# Nanobody variants against a polymerase nucleotidyl transferase domain-containing protein

The target is a polymerase nucleotidyl transferase domain-containing protein from Alphaproteobacteria.

Target sequence, possibly a single domain: MAETATSDLLEKVLDTLRRSQSDLRREGIVHAAVFGSVARRQERPDSDIDLLVDVDQQASTIDLLDIIRLERLLSRELGRPVELTVRDRLKPAFRAGVEREAVRAY

Starting nanobody, numbered sequentially rather than by an antibody scheme: DVQLQASGGGSVQAGGSLRLSCVASQNISSMSELGWYRQVPGSQRERVALIYAGKIEYAGSVEGRFTISRDNAKNSIYLQMNNLKPEDSAVYYCRAVRPWAYWGQGTQVTVSS

In silico complex, binder last:
């Protein structure tokens, strides 16, 4: 049984994050959300996927090498470039807007 | 999933040596990263030693004193720790990546002056 594919990228991203939740938590990512054009459903075909994440500072050592690996892994899974933003590293000027539009996967 | 079992911790006087072992449930030759980390209560876990892309890297505080090694036939990763100092006291964790990170349970190392 085949269905016409939907172009709901937001739902695809949320599903991927939820299916990967145990793996992502093992990396130290305790919450994950989508923001940016995908969260607003205004993405262009070449838009990146913007993810907002919370990291457990006590149980995790997520560094730049880990971020690059996770972005690459998720980009391959989703078929589009993924950018991971750690909430605590987001400049205050942008934080309120990002948090307002963010759609939580978990 | 990869399961990792770390062992070899204990108490030792400053200047002493310990060897940590970590046995993986799957073939470590296919893993992209193998490493040892340590954590003191209340602090962030820090990387001590890493095998990545055919290279070995150490934290500056342990370079020359610690040696990471692997035995693919035994699916094991080791950390030889020489000339131990009180500041090396921590819970030590092994980690392997394929492509997700997997952690061993910690093994306590206590170095008394």
């Amino acid at each position: 049984m085949a269905e016409t594919a939907t172009s709901d990228l937001l739902e695809k991203v949320l599903d991927t994050l939820r299916r990967s939740q145990s793996d992502l938590r093992r990396e130290g990512i305790v919450h994950a959300a989508v923001f940016g054009s995908v969260a607003r459903r205004q993405e262009r075909p070449d838009s990146d996927i913007d993810l907002l994440v919370d990291v457990d500072q006590q149980a995790s050592t997520i560094d730049l090498l880990d971020i690059i690996r996770l972005e690459r892994l998720l980009s391959r899974e989703l078929g589009r470039p993924v950018e991971l933003t750690v909430r605590d590293r987001l400049k205050p000027a942008f934080r309120a807007g990002v948090e307002r539009e963010a759609v939580r996967a978990y | 999933d990869v399961q990792l079992q770390a062992s070899g911790g204990g108490s030792v006087q400053a200047g002493g040596s310990l060897r940590l072992s970590c046995v993986a449930s799957q073939n470590i030759s296919s893993m992209s990263e193998l490493g040892w980390y340590r954590q003191v209560p209340g602090s962030q876990r820090e990387r001590v030693a890493l095998i990545y892309a055919g290279k070995i890297e150490y934290a500056g505080s342990v370079e020359g004193r610690f040696t990471i090694s692997r035995d693919n036939a035994k699916n094991s990763i080791y950390l030889q720790m020489n000339n131990l100092k009180p500041e090396d006291s921590a819970v030590y964790y092994c980690r392997a990546v394929r492509p997700w990170a997997y952690w061993g349970q910690g093994t306590q190392v206590t170095v008394s002056s």

All structures are predicted, and binding outcomes are computed from their interfaces rather than measured.

## 1. Position 100

The starting design is the first template, and the mutation is W to F at position 100. In the binder's CDR3 loop, W100 lies against target D23, L24, E27, L70 and L73 and hydrogen-bonds to D23. Versus the template, this variant is predicted to be the weaker binder. F100 loses the hydrogen bond and the L24 contact, plausibly because its smaller ring has no donor.

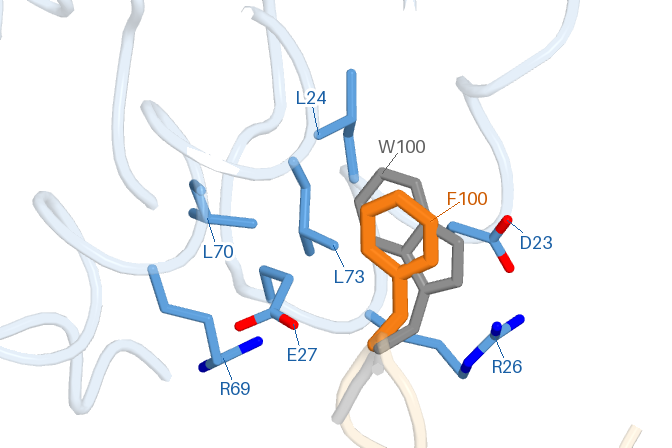
W to F at position 100 near target D23, L24 and L70, with the old side chain gray, the new orange and target residues blue. Throughout, dashed lines are the polar contacts of just the one model drawn; the discussion ignores those that don't recur across predictions.

## 2. Positions 33 and 100

This variant combines E to A at position 33, a CDR1 site near the like-charged target D66, with W to T at position 100, against the target's leucines. Its computed binding is far weaker than the template's, and no reliable complex emerges. Threonine is probably too small to replace the ring, although neither mutation is isolated.

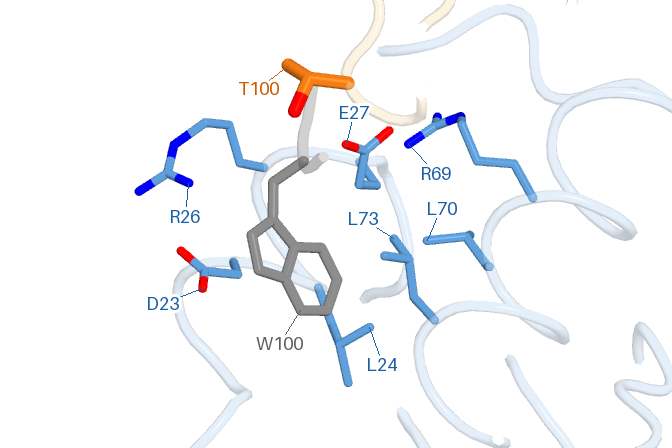
W to T at position 100, with target D23, L24, L70 and L73.

## 3. Position 33

E to Q at position 33 neutralizes the binder's acid near target D66. The modelled hold on the target is stronger, and this variant becomes the template. Q33 rests against target L65. Glutamine likely relieves charge repulsion while preserving the side chain's length and polarity.

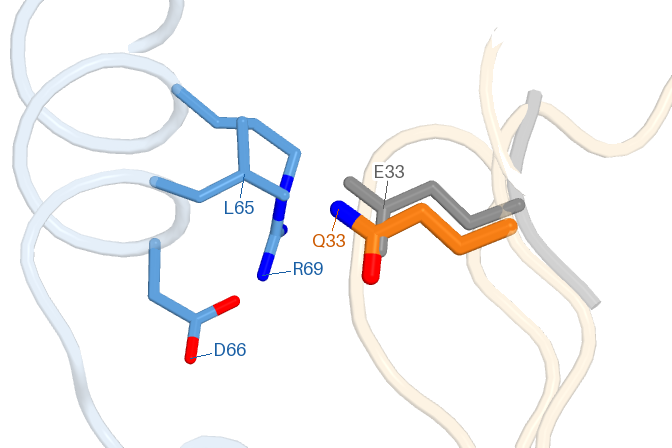
E to Q at position 33, with target L65, D66 and R69.

## 4. Position 95

R to T at position 95 replaces a CDR3 arginine that forms salt bridges with target E27 and D66, while sitting near target R69. Against the template, the variant is expected to bind far more weakly. It cannot be placed with confidence, suggesting that arginine's attraction to the acids outweighs any repulsion from R69.

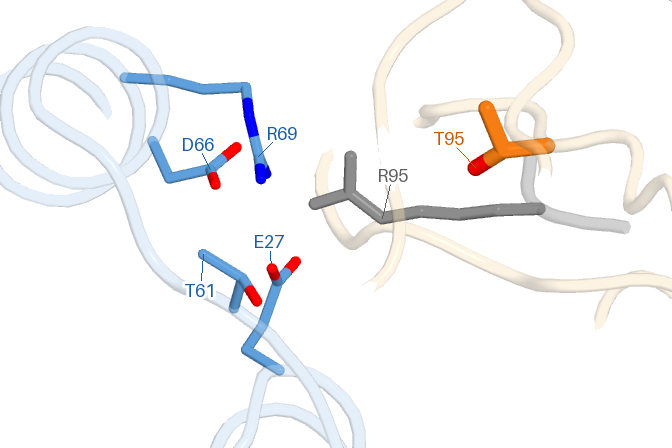
R to T at position 95, with target E27, D66 and R69.

## 5. Positions 95 and 102

R to A at position 95 replaces the same bridging arginine, and Y to E at position 102 replaces a CDR3 tyrosine that contacts and hydrogen-bonds to target R26. Predicted binding falls far below the template's, leaving the arrangement uncertain. Losing the arginine may suffice, so the glutamate's effect is unknown.

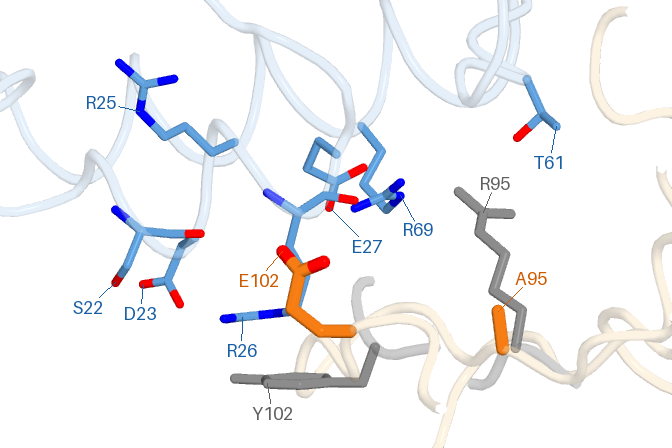
R to A at position 95 and Y to E at position 102, overlaid on the earlier pose, with target R26, E27 and R69.

## 6. Positions 33 and 99

Q to L at position 33 accompanies P to D at position 99 in CDR3. Binder Q33 touches target L65, while P99 touches target L73 and hydrogen-bonds through its backbone to target R69. The modelled hold is weaker.

D99 keeps proline's contacts and gains a salt bridge to target R76, but L33 has no stable partner. Target R26 gains a salt bridge with binder D1 and loses its backbone hydrogen bond with binder A101. The new ion pairs apparently fail to offset the losses.

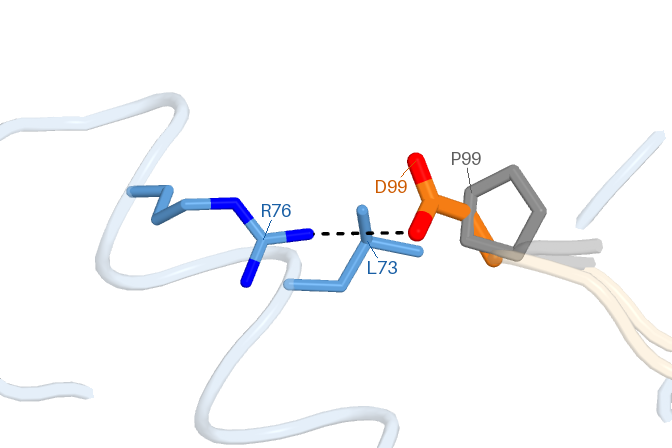
P to D at position 99, with target L73 and R76.

## 7. Position 100

W to F at position 100 recurs on the Q33 template, where the tryptophan also reaches target S20. The variant is predicted to bind about as well as the template, which is retained. F100 gives up target S20, L24 and the D23 hydrogen bond. The contacts do not explain why this is tolerated here but not in variant 1.

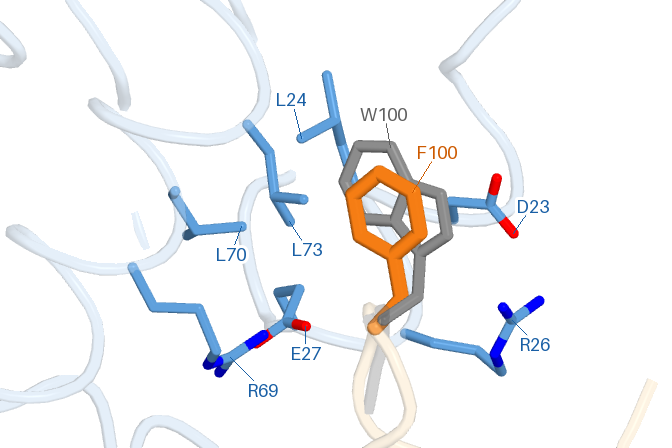
W to F at position 100, with target D23, L24, E27 and L73.

## 8. Positions 100 and 102

W to Y at position 100 alters the ring against the target's leucines, and Y to Q at position 102 removes the ring against target R26. Computed binding is weaker than the template's. Y100 keeps the same partners as F100, and Q102 still touches R26, but neither Q102 nor binder A101 hydrogen-bonds to it. Losses at either site could be responsible.

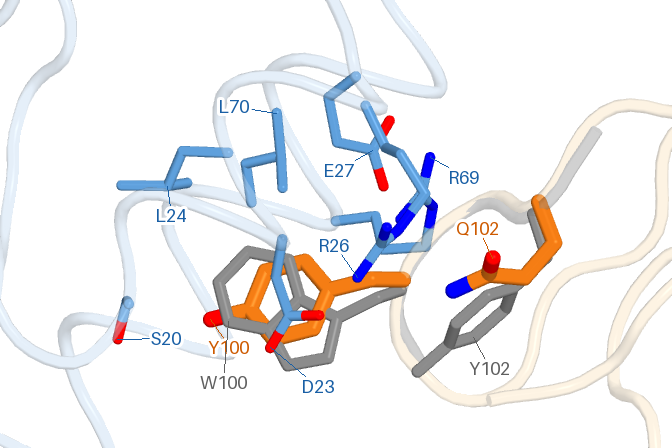
W to Y at position 100 and Y to Q at position 102, with target S20, D23, L24 and R26.

## 9. Positions 97 and 99

V to T at position 97 and P to A at position 99 change CDR3 residues lying against target R69 and L73, respectively. The binder's predicted grip is weaker. T97 still meets R69, but A99 no longer reaches L73, and binder A101 loses its bond to target R26. Added polarity at 97 or reduced packing may contribute.

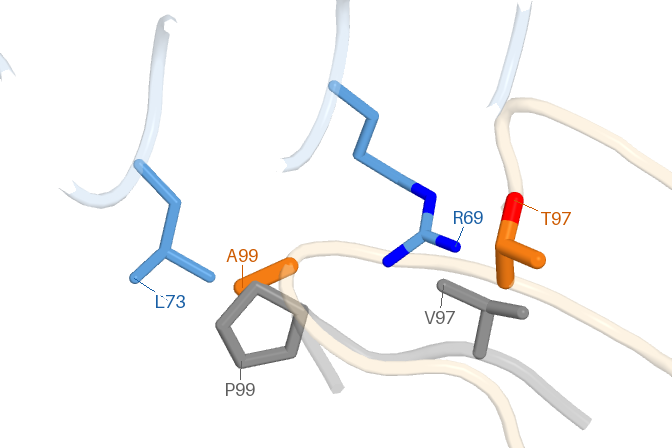
V to T at position 97 and P to A at position 99, with target R69 and L73.

## 10. Position 99

P to M at position 99 exchanges the proline beside target L73 for a flexible hydrophobic residue. The variant is expected to be about as good a binder as the template and is not adopted. M99 preserves the L73 contact and the backbone bond to target R69, which seems sufficient even though binder A101 releases target R26.

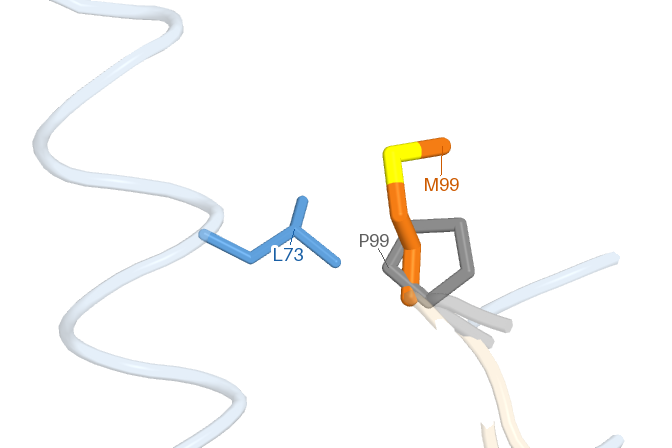
P to M at position 99, with target L73.

## 11. Positions 99 and 102

P to S at position 99, beside target L73, is paired with Y to F at position 102, beside target R26. Modelled binding is on par with that of the template, which stays.

S99 keeps the backbone bond but loses L73, and F102 contacts R26 without a hydrogen bond. R26 also trades its bond with binder A101 for a salt bridge with binder D1. Neither the proline nor the tyrosine hydroxyl appears essential here.

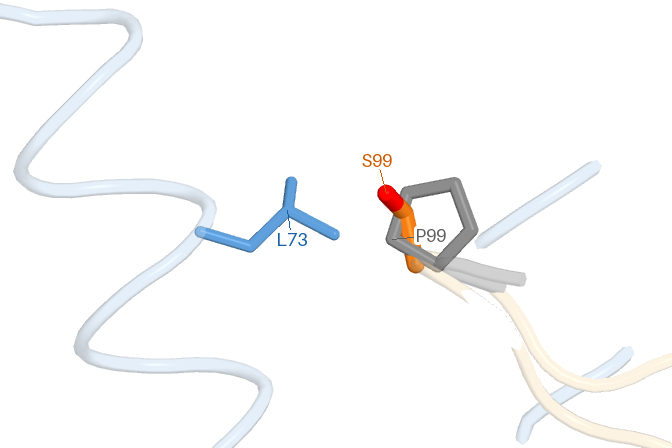
P to S at position 99, with target L73.

## 12. Position 52

Y to R at position 52 replaces a CDR2 ring resting on target L65. The predicted hold is essentially unchanged, and the template is kept. R52 maintains that contact and adds a salt bridge to target D63, whose benefit may be cancelled by the cost of desolvating and ordering a flexible charged group.

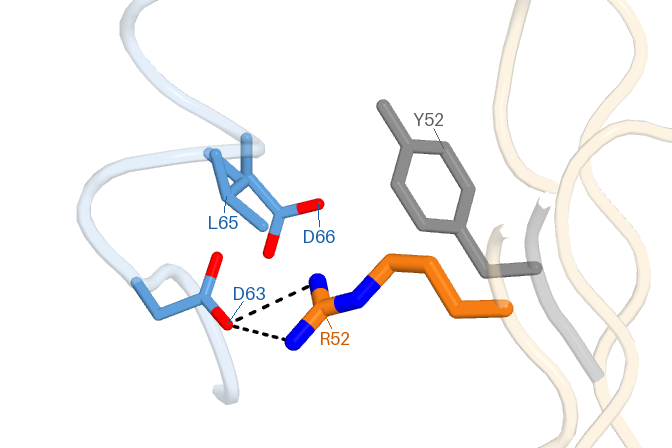
Y to R at position 52, with target D63, L65 and D66.

## 13. Positions 50 and 99

L to F at position 50 changes a CDR2 residue with no persistent target contact, while P to R at position 99 replaces the proline against target L73. Versus the template, this variant is predicted to be the stronger binder, and both mutations are carried forward.

F50 reaches target L65, and R99 forms a salt bridge with target E77 while retaining the backbone bond to target R69. Extra hydrophobic coverage, charge pairing or both could account for the gain.

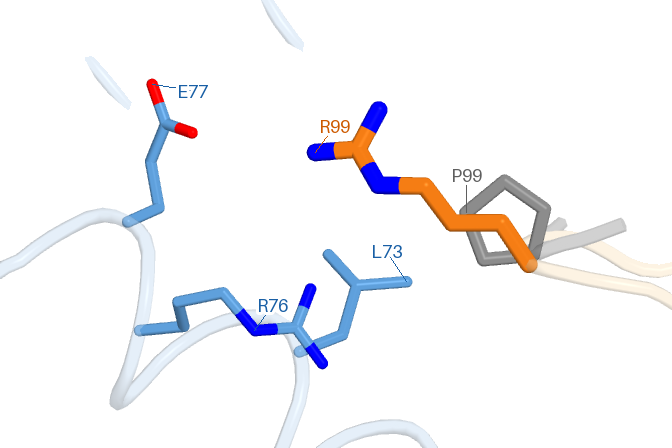
P to R at position 99, with target L73, R76 and E77.

## 14. Position 100

W to F at position 100 is applied to the new template, whose tryptophan still contacts target S20, D23, L24, E27, L70 and L73. Computed binding is weaker than the template's. The S20 and L24 contacts and the D23 hydrogen bond disappear as in variant 7, so their value seems to depend on the surrounding sequence.

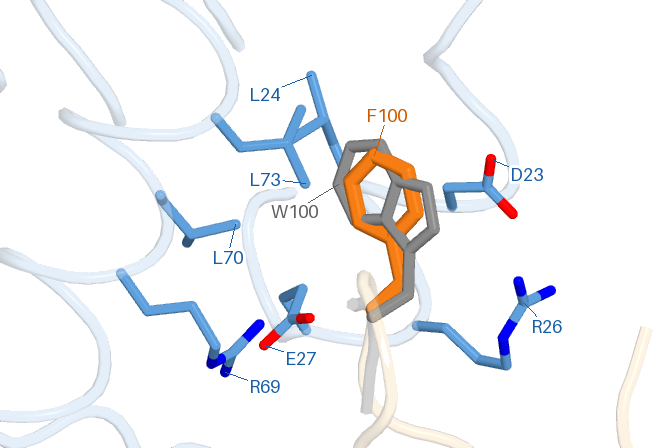
W to F at position 100, with target D23, L24, L70 and L73.

## 15. Position 97

V to Q at position 97 replaces the compact valine against target R69. The modelled hold is far weaker, and no dependable binding geometry results. Together with variant 9, this suggests that the site prefers a small nonpolar side chain.

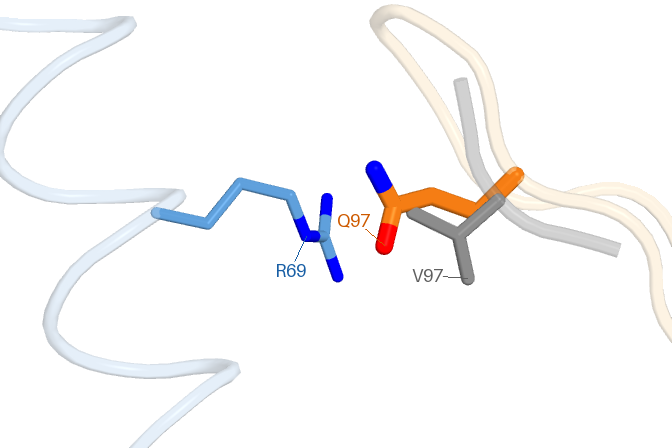
V to Q at position 97, with target R69.

## 16. Positions 30 and 100

S to I at position 30, a CDR1 site without a regular target partner, joins W to F at position 100, against the target's leucines. The variant is expected to bind more weakly than the template. I30 forms no lasting contact, and F100 sheds the same interactions as in variant 14, which could alone explain the decline.

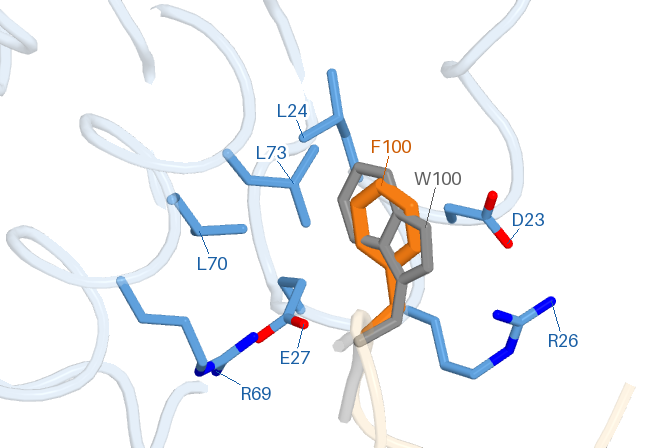
W to F at position 100, with target D23, L24, E27 and L70.

## 17. Positions 98 and 100

R to P at position 98 replaces a CDR3 arginine that only grazes target R69, and W to Y at position 100 replaces the tryptophan bonded to target D23. Predicted binding is stronger than the template's, and this variant takes its place.

P98 makes no consistent target contact. Y100 lies against target D23, E27, L70 and L73 without the hydrogen bond, while binder Y102 regains one to target R26. Proline may stiffen the loop or remove repulsion near R69. Since Y100 also appears in the less favorable variant 8, its own benefit is uncertain.

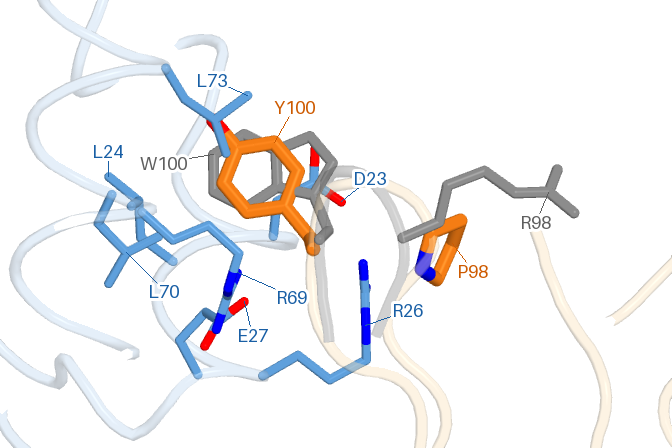
R to P at position 98 and W to Y at position 100, with target D23, R26, R69 and L73.

## 18. Positions 32 and 95

S to D at position 32 changes a CDR1 serine that brushes target R69, and R to P at position 95 replaces the arginine paired with target D66. The computed hold is far weaker, with no well-defined complex. Loss of the salt bridge would fit variants 4 and 5, although backbone strain or the new acid may contribute.

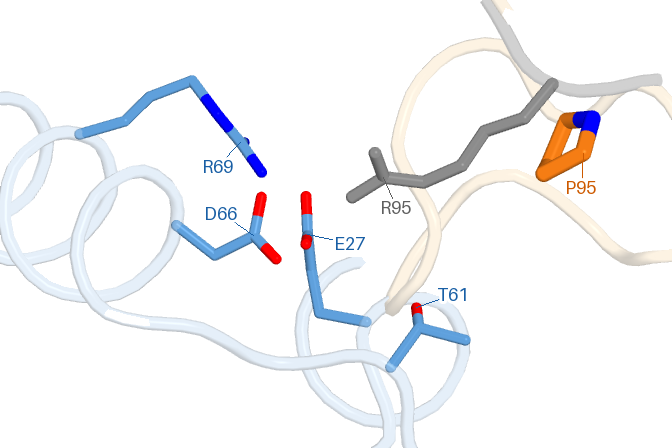
R to P at position 95, overlaid on the earlier pose, with target E27, D66 and R69.

## Final design and target preferences

Variant 17 is the best design and is predicted to bind far more strongly than the start. It carries E to Q at position 33, L to F at position 50, R to P at position 98, P to R at position 99 and W to Y at position 100.

Final sequence: DVQLQASGGGSVQAGGSLRLSCVASQNISSMSQLGWYRQVPGSQRERVAFIYAGKIEYAGSVEGRFTISRDNAKNSIYLQMNNLKPEDSAVYYCRAVPRYAYWGQGTQVTVSS

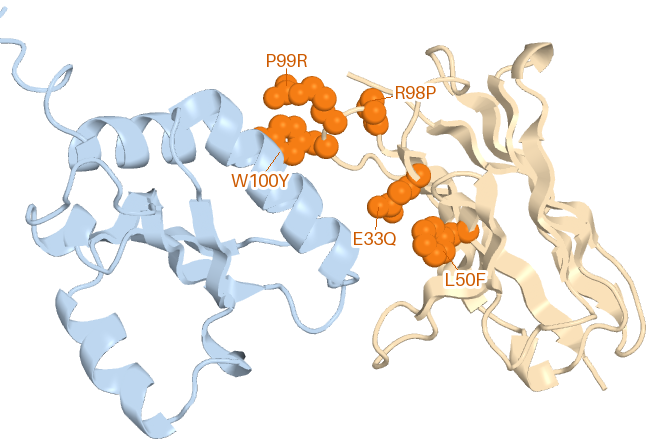
The final complex, with the target pale blue, the binder pale orange and mutated side chains as orange spheres.

The predictions favor a CDR3 with arginine at 95 for target D66, compact valine at 97 against target R69, and an aromatic ring at 100 over target L70 and L73. Tryptophan generally outperforms phenylalanine there, while tyrosine works alongside proline at 98. A ring at 102 suits target R26. Position 99 is more permissive, with arginine reaching target E77.

Outside CDR3, the favored design covers target L65 with aromatic residues at 50 and 52 and has neutral glutamine at 33. Its unmutated framework supplies Y37, R45 and W103 against target T61, Q44 and Q39 for the backbone of target Q57 and Q58, and R47 for target D63. The predictions argue against an acid at 33, a long polar residue at 97, removal of the ring at 100 and, most consistently, replacement of the arginine at 95.